# Tuning a minibinder against 3-hydroxyacyl-ACP dehydratase

A phenylalanine projected from a loop of the target, 3-hydroxyacyl-ACP dehydratase from Bacteroidia, into a site that also included a strand edge and a short stretch of helix. All structures and binding effects described here were model predictions, and experiments might show otherwise.

Target sequence: MMTLPHTTNGLIPQKHPFVLVDQIISVSDKITICHFTVPENHPLVDNGKLSEGGLVENIAQTAAAGNGYQAKELGMEVPIGFIAGIKKVKIIRLPDVLSILKTIVTQENRVMDYNLIKGEVFLNDELIASCNMKIYCPS

Starting minibinder, 92 residues: DEEEADVAQEEPPSPPILFEDDNGLRVIARIRAWIDKKGEDRVVVTLDISYADGRKARKKYRYIGYDMQAGQGLALKHIDEEVRAYKAELAQ

Backbone model:
Amino acid sequence: MMTLPHTTNGLIPQKHPFVLVDQIISVSDKITICHFTVPENHPLVDNGKLSEGGLVENIAQTAAAGNGYQAKELGMEVPIGFIAGIKKVKIIRLPDVLSILKTIVTQENRVMDYNLIKGEVFLNDELIASCNMKIYCPS
Amino acid sequence: DEEEADVAQEEPPSPPILFEDDNGLRVIARIRAWIDKKGEDRVVVTLDISYADGRKARKKYRYIGYDMQAGQGLALKHIDEEVRAYKAELAQ
Repeated sequence: MMTLPHTTNGLIPQKHPFVLVDQIISVSDKITICHFTVPENHPLVDNGKLSEGGLVENIAQTAAAGNGYQAKELGMEVPIGFIAGIKKVKIIRLPDVLSILKTIVTQENRVMDYNLIKGEVFLNDELIASCNMKIYCPS
Repeated sequence: DEEEADVAQEEPPSPPILFEDDNGLRVIARIRAWIDKKGEDRVVVTLDISYADGRKARKKYRYIGYDMQAGQGLALKHIDEEVRAYKAELAQ
């Protein structure tokens, strides 16, 4: 079992410059928690802030990191997932560069090859964004 | 079309990204990725956009050097641009 917290390097299929998670902090059956420091230069950083799409992708990559962690613990390849739906997007605040984000992904259901998740992003223990997401994970 | 003729190896299709916000903007983002006949990664992002007043638009973006996963990031970047543009329109 990999020791947590752990770098997300090697746990997600995304490559630079589209990486939006740094560390996986905890993984349980249905909950994954990651941290991310907003970089000064990123395709989804505009005017010194991580954009709405950046927050959505941070949630998706948090889910991917949890799946990658579990796959690696079983000696399997990191799975590939695809964002299929984004709903109930609530953006309270866009975080500045160098902010440290805590993202909690809760898997709420699975229907066939689709995982239904809730993502919540926190800055200084304050909720700044949330959405519901459908992720297609072909088996 | 010209993209079909240039395909050496197509990546498996992904489902479209269905995006909705509370301004009534809806976007369907489709990502197509392949390796062209020169061996380079290609991505096309197509947005079908529906506005709250019933107007619709379609936009396409073509990239070299990006795979399907990068295409998701690029699609989200273009959705951000559309959300921002629509907010600016509504503020007028």

The binder's second strand paired with the target's strand edge at Ala84 and Ile86. Its second helix ran past the loop phenylalanine, Phe18, and the target's helical Val56 and Glu57. Each design mutated the binder and was compared with the reference, the best design so far, initially the starting sequence.

## 1. Gly73 to Tyr

Gly73, in the binder's second helix, only grazed the target's Phe18 and Leu44. With Tyr there, predicted affinity was much lower. The ring packed against target Phe18 and Glu57 and added hydrogen bonds, but neighbouring Gln69 and Leu74 lost contacts. Its bulk probably disturbed the seating of the helix.

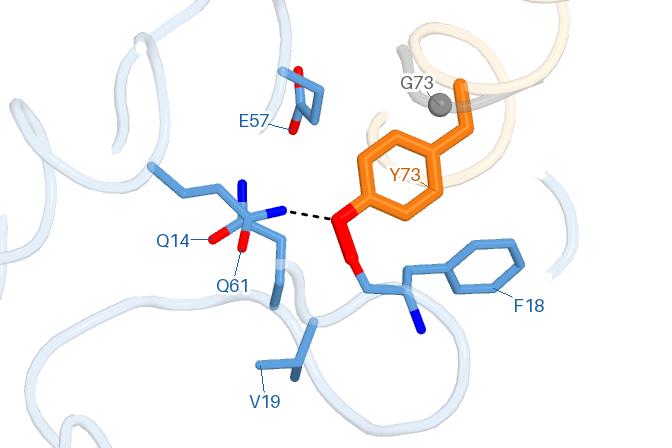
Gly73 to Tyr near target Phe18, Glu57 and Gln61, with the old side chain gray, the new one orange and target residues blue. In every panel, a dashed line is a polar contact in that particular model; the text counts only contacts that most of the models share.

## 2. Leu74 to Asn

The next helix residue, Leu74, rested against the target's Phe18. Changing it to Asn was predicted to diminish binding. Asn still reached the ring, but a polar amide was probably a poorer partner for an aromatic surface.

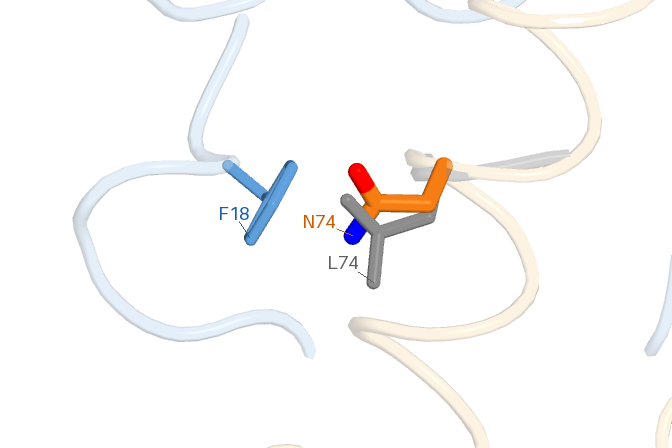
Leu74 to Asn beside target Phe18.

## 3. Leu18 to Asp and Ala70 to Gly

The binder's Leu18 made backbone hydrogen bonds to target Ala84 and Ile86, while Ala70 touched target Phe18. The two mutations were predicted to be tolerated. Asp kept the strand pairing and formed a salt bridge with target Lys87, whereas Gly nearly lost touch with Phe18. A gain may have offset a loss.

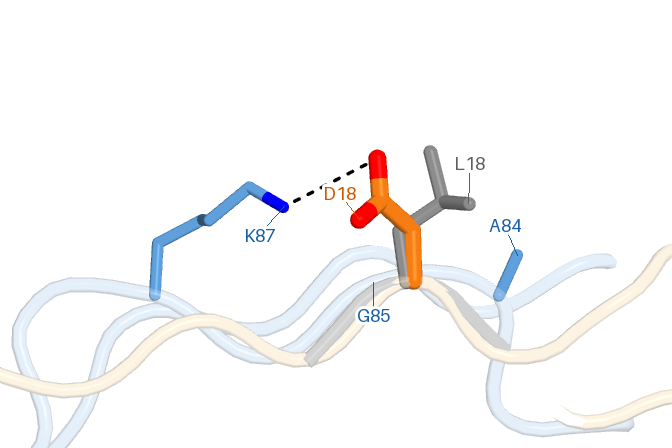
Leu18 to Asp with target Ala84, Gly85 and Lys87.

## 4. Phe19 to Tyr and Lys77 to Ile

Phe19, on the binder's strand, packed against target Ile86. Lys77, on the helix, lay against target Leu44 and hydrogen-bonded to the backbone of Pro43. Together, the mutations were predicted to destabilize the complex severely. Tyr added contact with target Val89, and Ile touched Phe18, Pro43 and Leu44 but could not form the hydrogen bond. Either mutation could have been responsible.

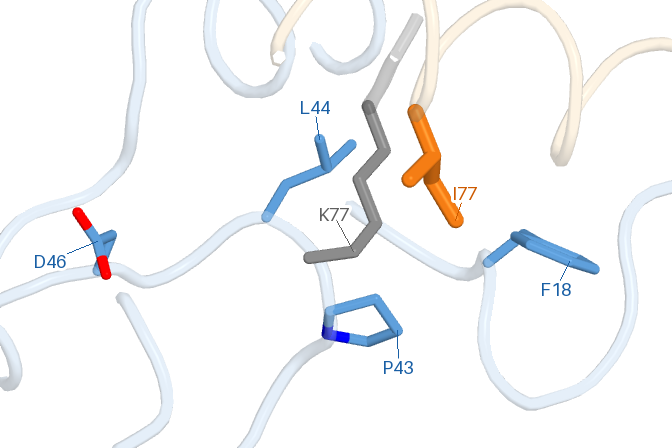
Lys77 to Ile among target Phe18, Pro43 and Leu44.

## 5. Leu76 to Ser

From the binder's helix, Leu76 packed against the target's Val56 and Glu57. The modelled interaction got far weaker with Ser, which barely reached the target. The small polar side chain probably left a hydrophobic space unfilled.

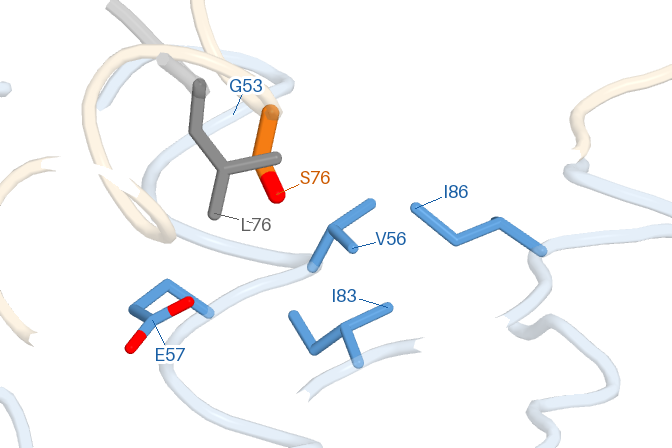
Leu76 to Ser facing target Val56, Glu57 and Ile83.

## 6. Ile17 to Phe and Leu76 to Arg

The binder's strand residue Ile17 touched target Ile83 and Ile86, and Leu76 touched Val56 and Glu57. This design was predicted to be highly damaging. No reliable binding arrangement emerged, so new contacts could not be read. Crowding by either larger side chain, or burial of the Arg charge, was a plausible cause.

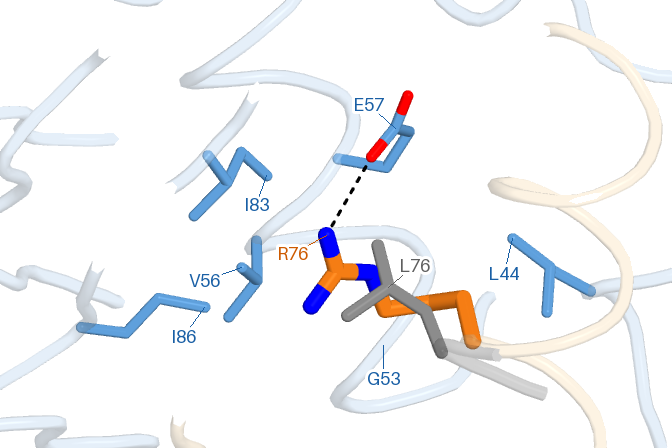
Leu76 to Arg with target Val56, Glu57, Ile83 and Ile86.

## 7. Pro15 to Lys and Ile17 to Leu

Pro15, in a binder loop, lay on target Phe82, Ala84 and Tyr136, while Ile17 met Ile83 and Ile86. Predicted affinity hardly moved. Lys retained both aromatic contacts, probably through its hydrocarbon stem, and Leu kept both isoleucine partners.

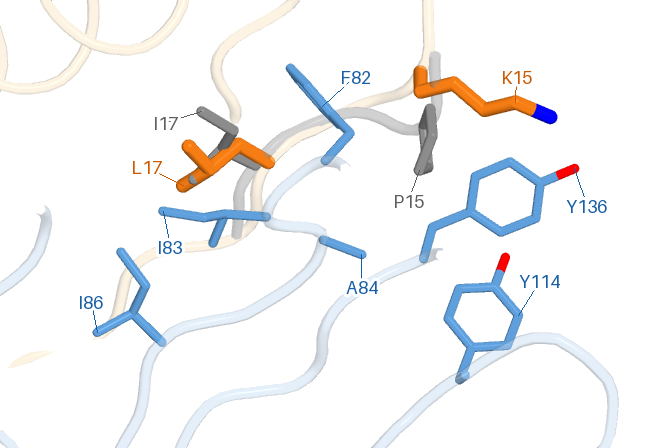
Pro15 to Lys and Ile17 to Leu against target Phe82, Ile83, Ile86 and Tyr136.

## 8. Lys77 to Arg

The binder's Lys77 reached the target loop carrying Pro43 and Leu44. Arg was predicted to leave binding essentially unchanged. It preserved both the hydrogen bond and the packing, as might be expected of another long, positive side chain.

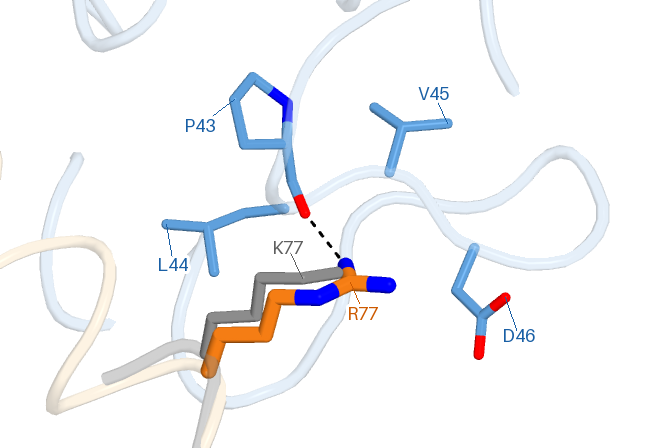
Lys77 to Arg beside target Pro43 and Leu44.

## 9. Phe19 to Met

The ring of the binder's Phe19 sat against target Ile86. With Met, the modelled interaction stayed about as strong. Met made the same contact, suggesting that a flexible hydrophobic chain could stand in for the ring.

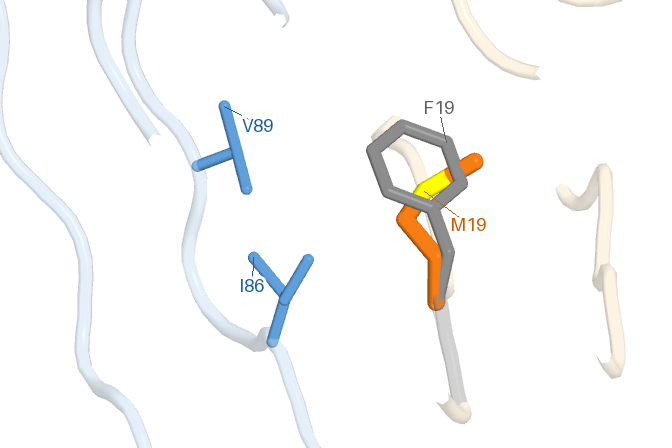
Phe19 to Met near target Ile86 and Val89.

## 10. Leu18 to Val

The binder's Leu18 engaged target Ala84 and Ile86 through its backbone. Val was predicted to be tolerated. Those hydrogen bonds survived, as they had with Asp, so side-chain identity appeared to matter little.

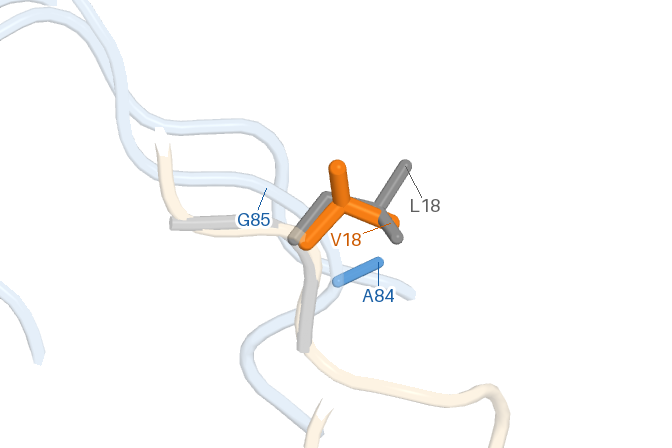
Leu18 to Val alongside target Ala84 and Gly85.

## 11. Lys77 to Gly

This mutation removed the binder side chain that spanned target Pro43 and Leu44. It was predicted to diminish binding sharply. Gly scarcely met Leu44, and the binder's Arg84 lost its salt bridge to target Asp46. Both the lost reach and glycine's tendency to loosen helices may have contributed.

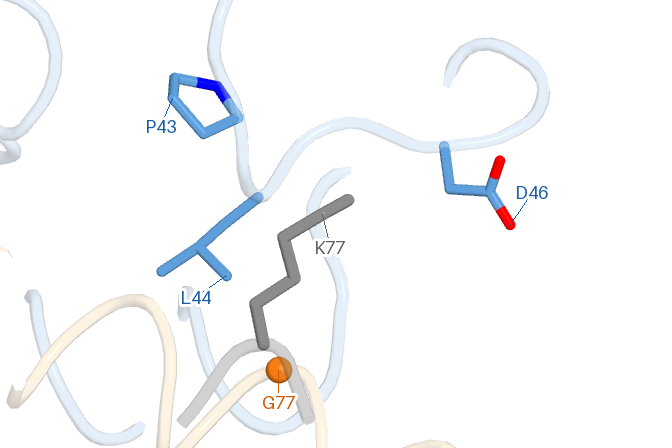
Lys77 to Gly opposite target Pro43, Leu44 and Asp46.

## 12. Asp22 to Glu and Gln69 to Asn

Asp22, in a binder loop, had no lasting target contact. The helix residue Gln69 packed on target Pro13 and Gln14 and hydrogen-bonded to Gln14 and the Gly81 backbone. Predicted affinity was lower for the pair. Glu22 also stayed clear of the target, while Asn69 kept the packing but lost both hydrogen bonds. The shorter amide was the likelier cause, though it was not tested alone.

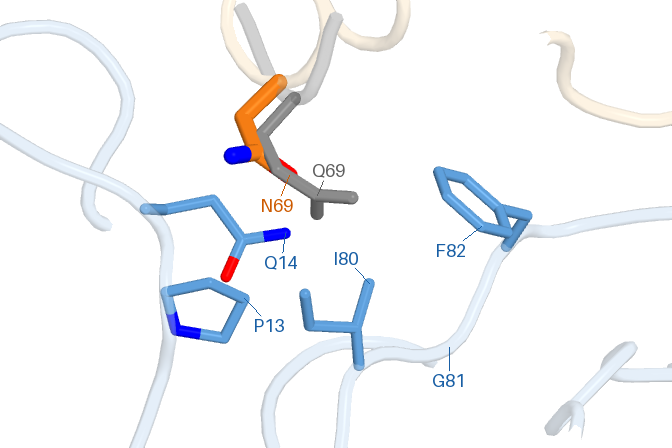
Gln69 to Asn with target Pro13, Gln14 and Gly81.

## 13. Gln72 to Leu

Gln72, on the binder's helix, packed on target Ile83 and hydrogen-bonded to its backbone. Leu was predicted to destabilize the complex greatly. It touched Phe82 instead and could offer no side-chain hydrogen bond, probably leaving a polar group on the target's strand unsatisfied.

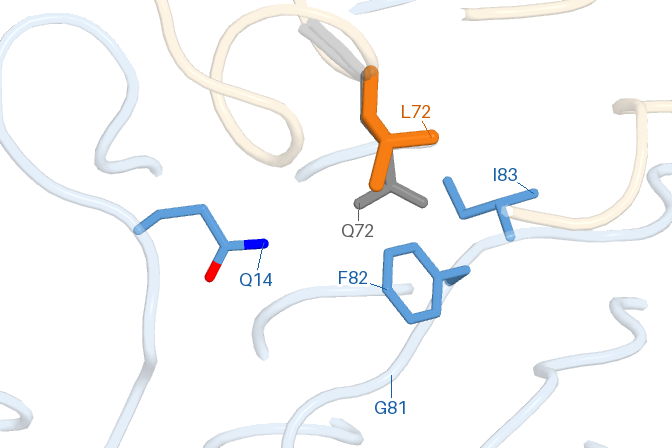
Gln72 to Leu near target Phe82 and Ile83.

## 14. Ala70 to Glu

The methyl group of the binder's Ala70 lay against target Phe18. The modelled interaction got much weaker with Glu. The ring contact persisted, but Leu76 lost its contact with target Val56. A larger, charged group probably fitted poorly where Ala and Gly had been accommodated.

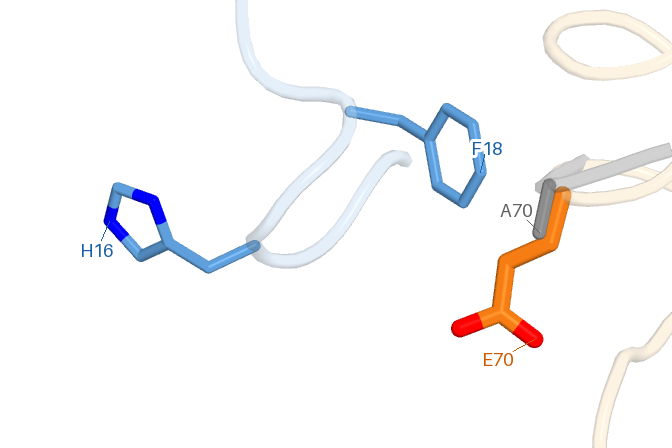
Ala70 to Glu beside target His16 and Phe18.

## 15. Gly73 to Ala

The binder's Gly73 made only glancing contact with target Phe18 and Leu44. Ala was predicted to boost binding, and this design became the reference. Its methyl group packed on Phe18, apparently filling a gap too small for Tyr. Alanine's preference for helices may also have helped.

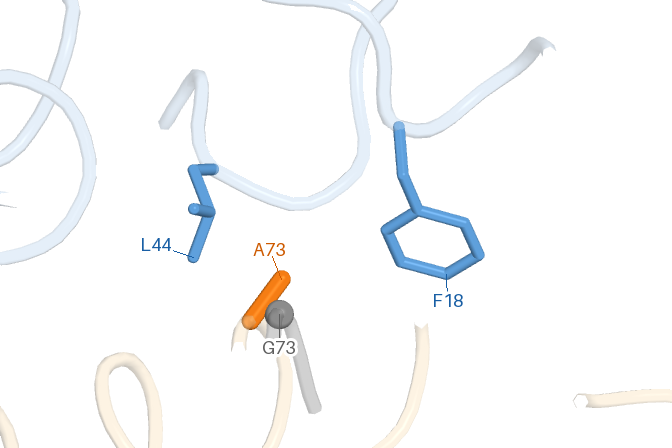
Gly73 to Ala with target Phe18 and Leu44.

## 16. Pro16 to Asn and Arg84 to Met

In the new reference, the binder's loop residue Pro16 brushed target Ile83 and Ala84, and the helix residue Arg84 formed salt bridges with Asp46 and Glu52. The mutations were predicted to be damaging. Asn remained marginal, and Met made no lasting contact. Losing the charge pairs was a likely cause, although removing proline could also have loosened the loop.

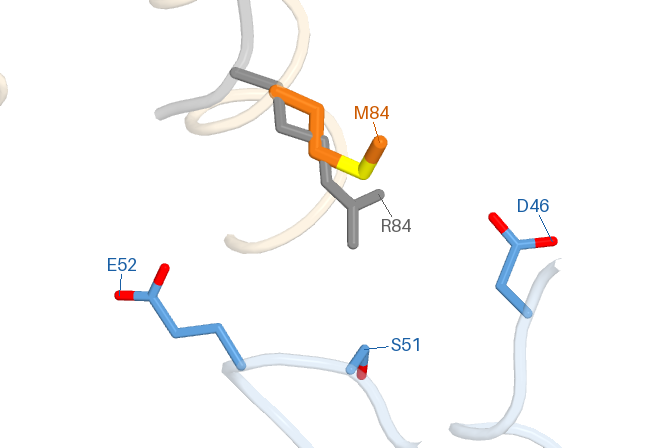
Arg84 to Met near target Asp46 and Glu52.

## 17. Phe19 to Tyr and Leu76 to Tyr

The binder's Phe19 contacted target Ile86, and Leu76 nestled against Gly53, Val56 and Glu57. With both tyrosines, predicted affinity was far lower, and the binder found no dependable placement. Crowding at position 76 was plausible, but Tyr19 had also appeared in design 4, so neither mutation could be singled out.

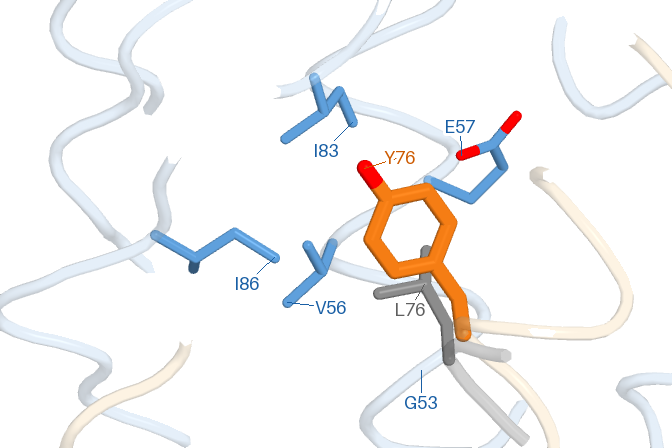
Leu76 to Tyr among target Gly53, Val56 and Glu57.

## 18. Ser14 to Ala and Asp80 to Met

Ser14, in a binder loop, touched target Phe82. The helix residue Asp80 hydrogen-bonded to target Ser51 and the Gly53 backbone but sat close to negatively charged Glu52. The pair was predicted to be advantageous and became the reference, with Ala73 retained. Ala14 kept the Phe82 contact, and Met80 packed on Glu52, Gly53, Val56 and Val89. Trading charge repulsion for hydrophobic packing probably outweighed the lost hydrogen bonds, though the mutations were not separated.

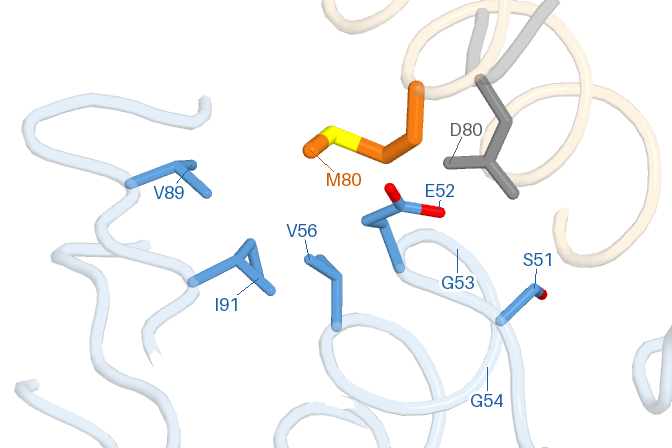
Asp80 to Met with target Glu52, Gly53, Val56 and Val89.

## What the predictions favored

Design 18 was the best overall, carrying Ser14 to Ala, Gly73 to Ala and Asp80 to Met. Its interface was modelled with confidence, and its predicted affinity was much higher than that of the starting design.

Final sequence: DEEEADVAQEEPPAPPILFEDDNGLRVIARIRAWIDKKGEDRVVVTLDISYADGRKARKKYRYIGYDMQAGQALALKHIMEEVRAYKAELAQ

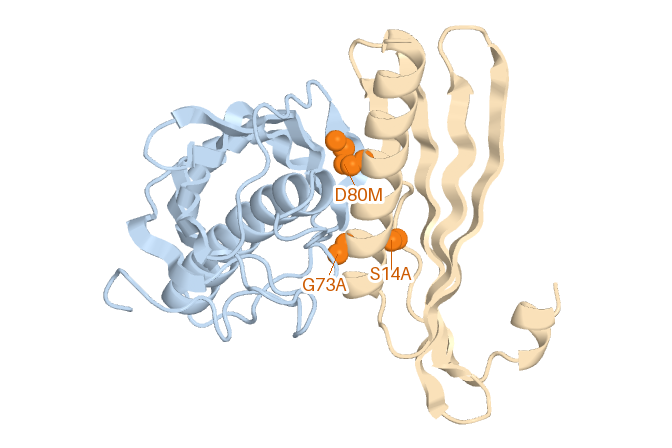
The final complex, with the target pale blue, the binder pale orange and side chains that differ from the start as orange spheres.

Around the target's Phe18, the predictions favored a close nonpolar fit: a small residue at binder position 70, Ala at 73 and Leu at 74. Near target Val56, they favored Leu76 and, within a paired change, Met80 in place of an acid.

The preferred polar residues were Gln72, bonding to the target's Ile83 backbone, and, less certainly, Gln69 by target Gln14 and Arg84 by the acidic Asp46 and Glu52. Position 77 suited Lys or Arg lying along target Leu44; its hydrogen bond to Pro43 was absent from the final design and so seemed dispensable. The binder's strand accepted more variety, with backbone pairing at 18 and 20 and hydrophobic side chains at 17 and 19.

The models argued against bulk at 73, an acid at 70, a polar residue at 74, loss of the amide at 72 and truncation at 76 or 77. Both designs that enlarged Leu76 also fared badly, though each carried a second mutation.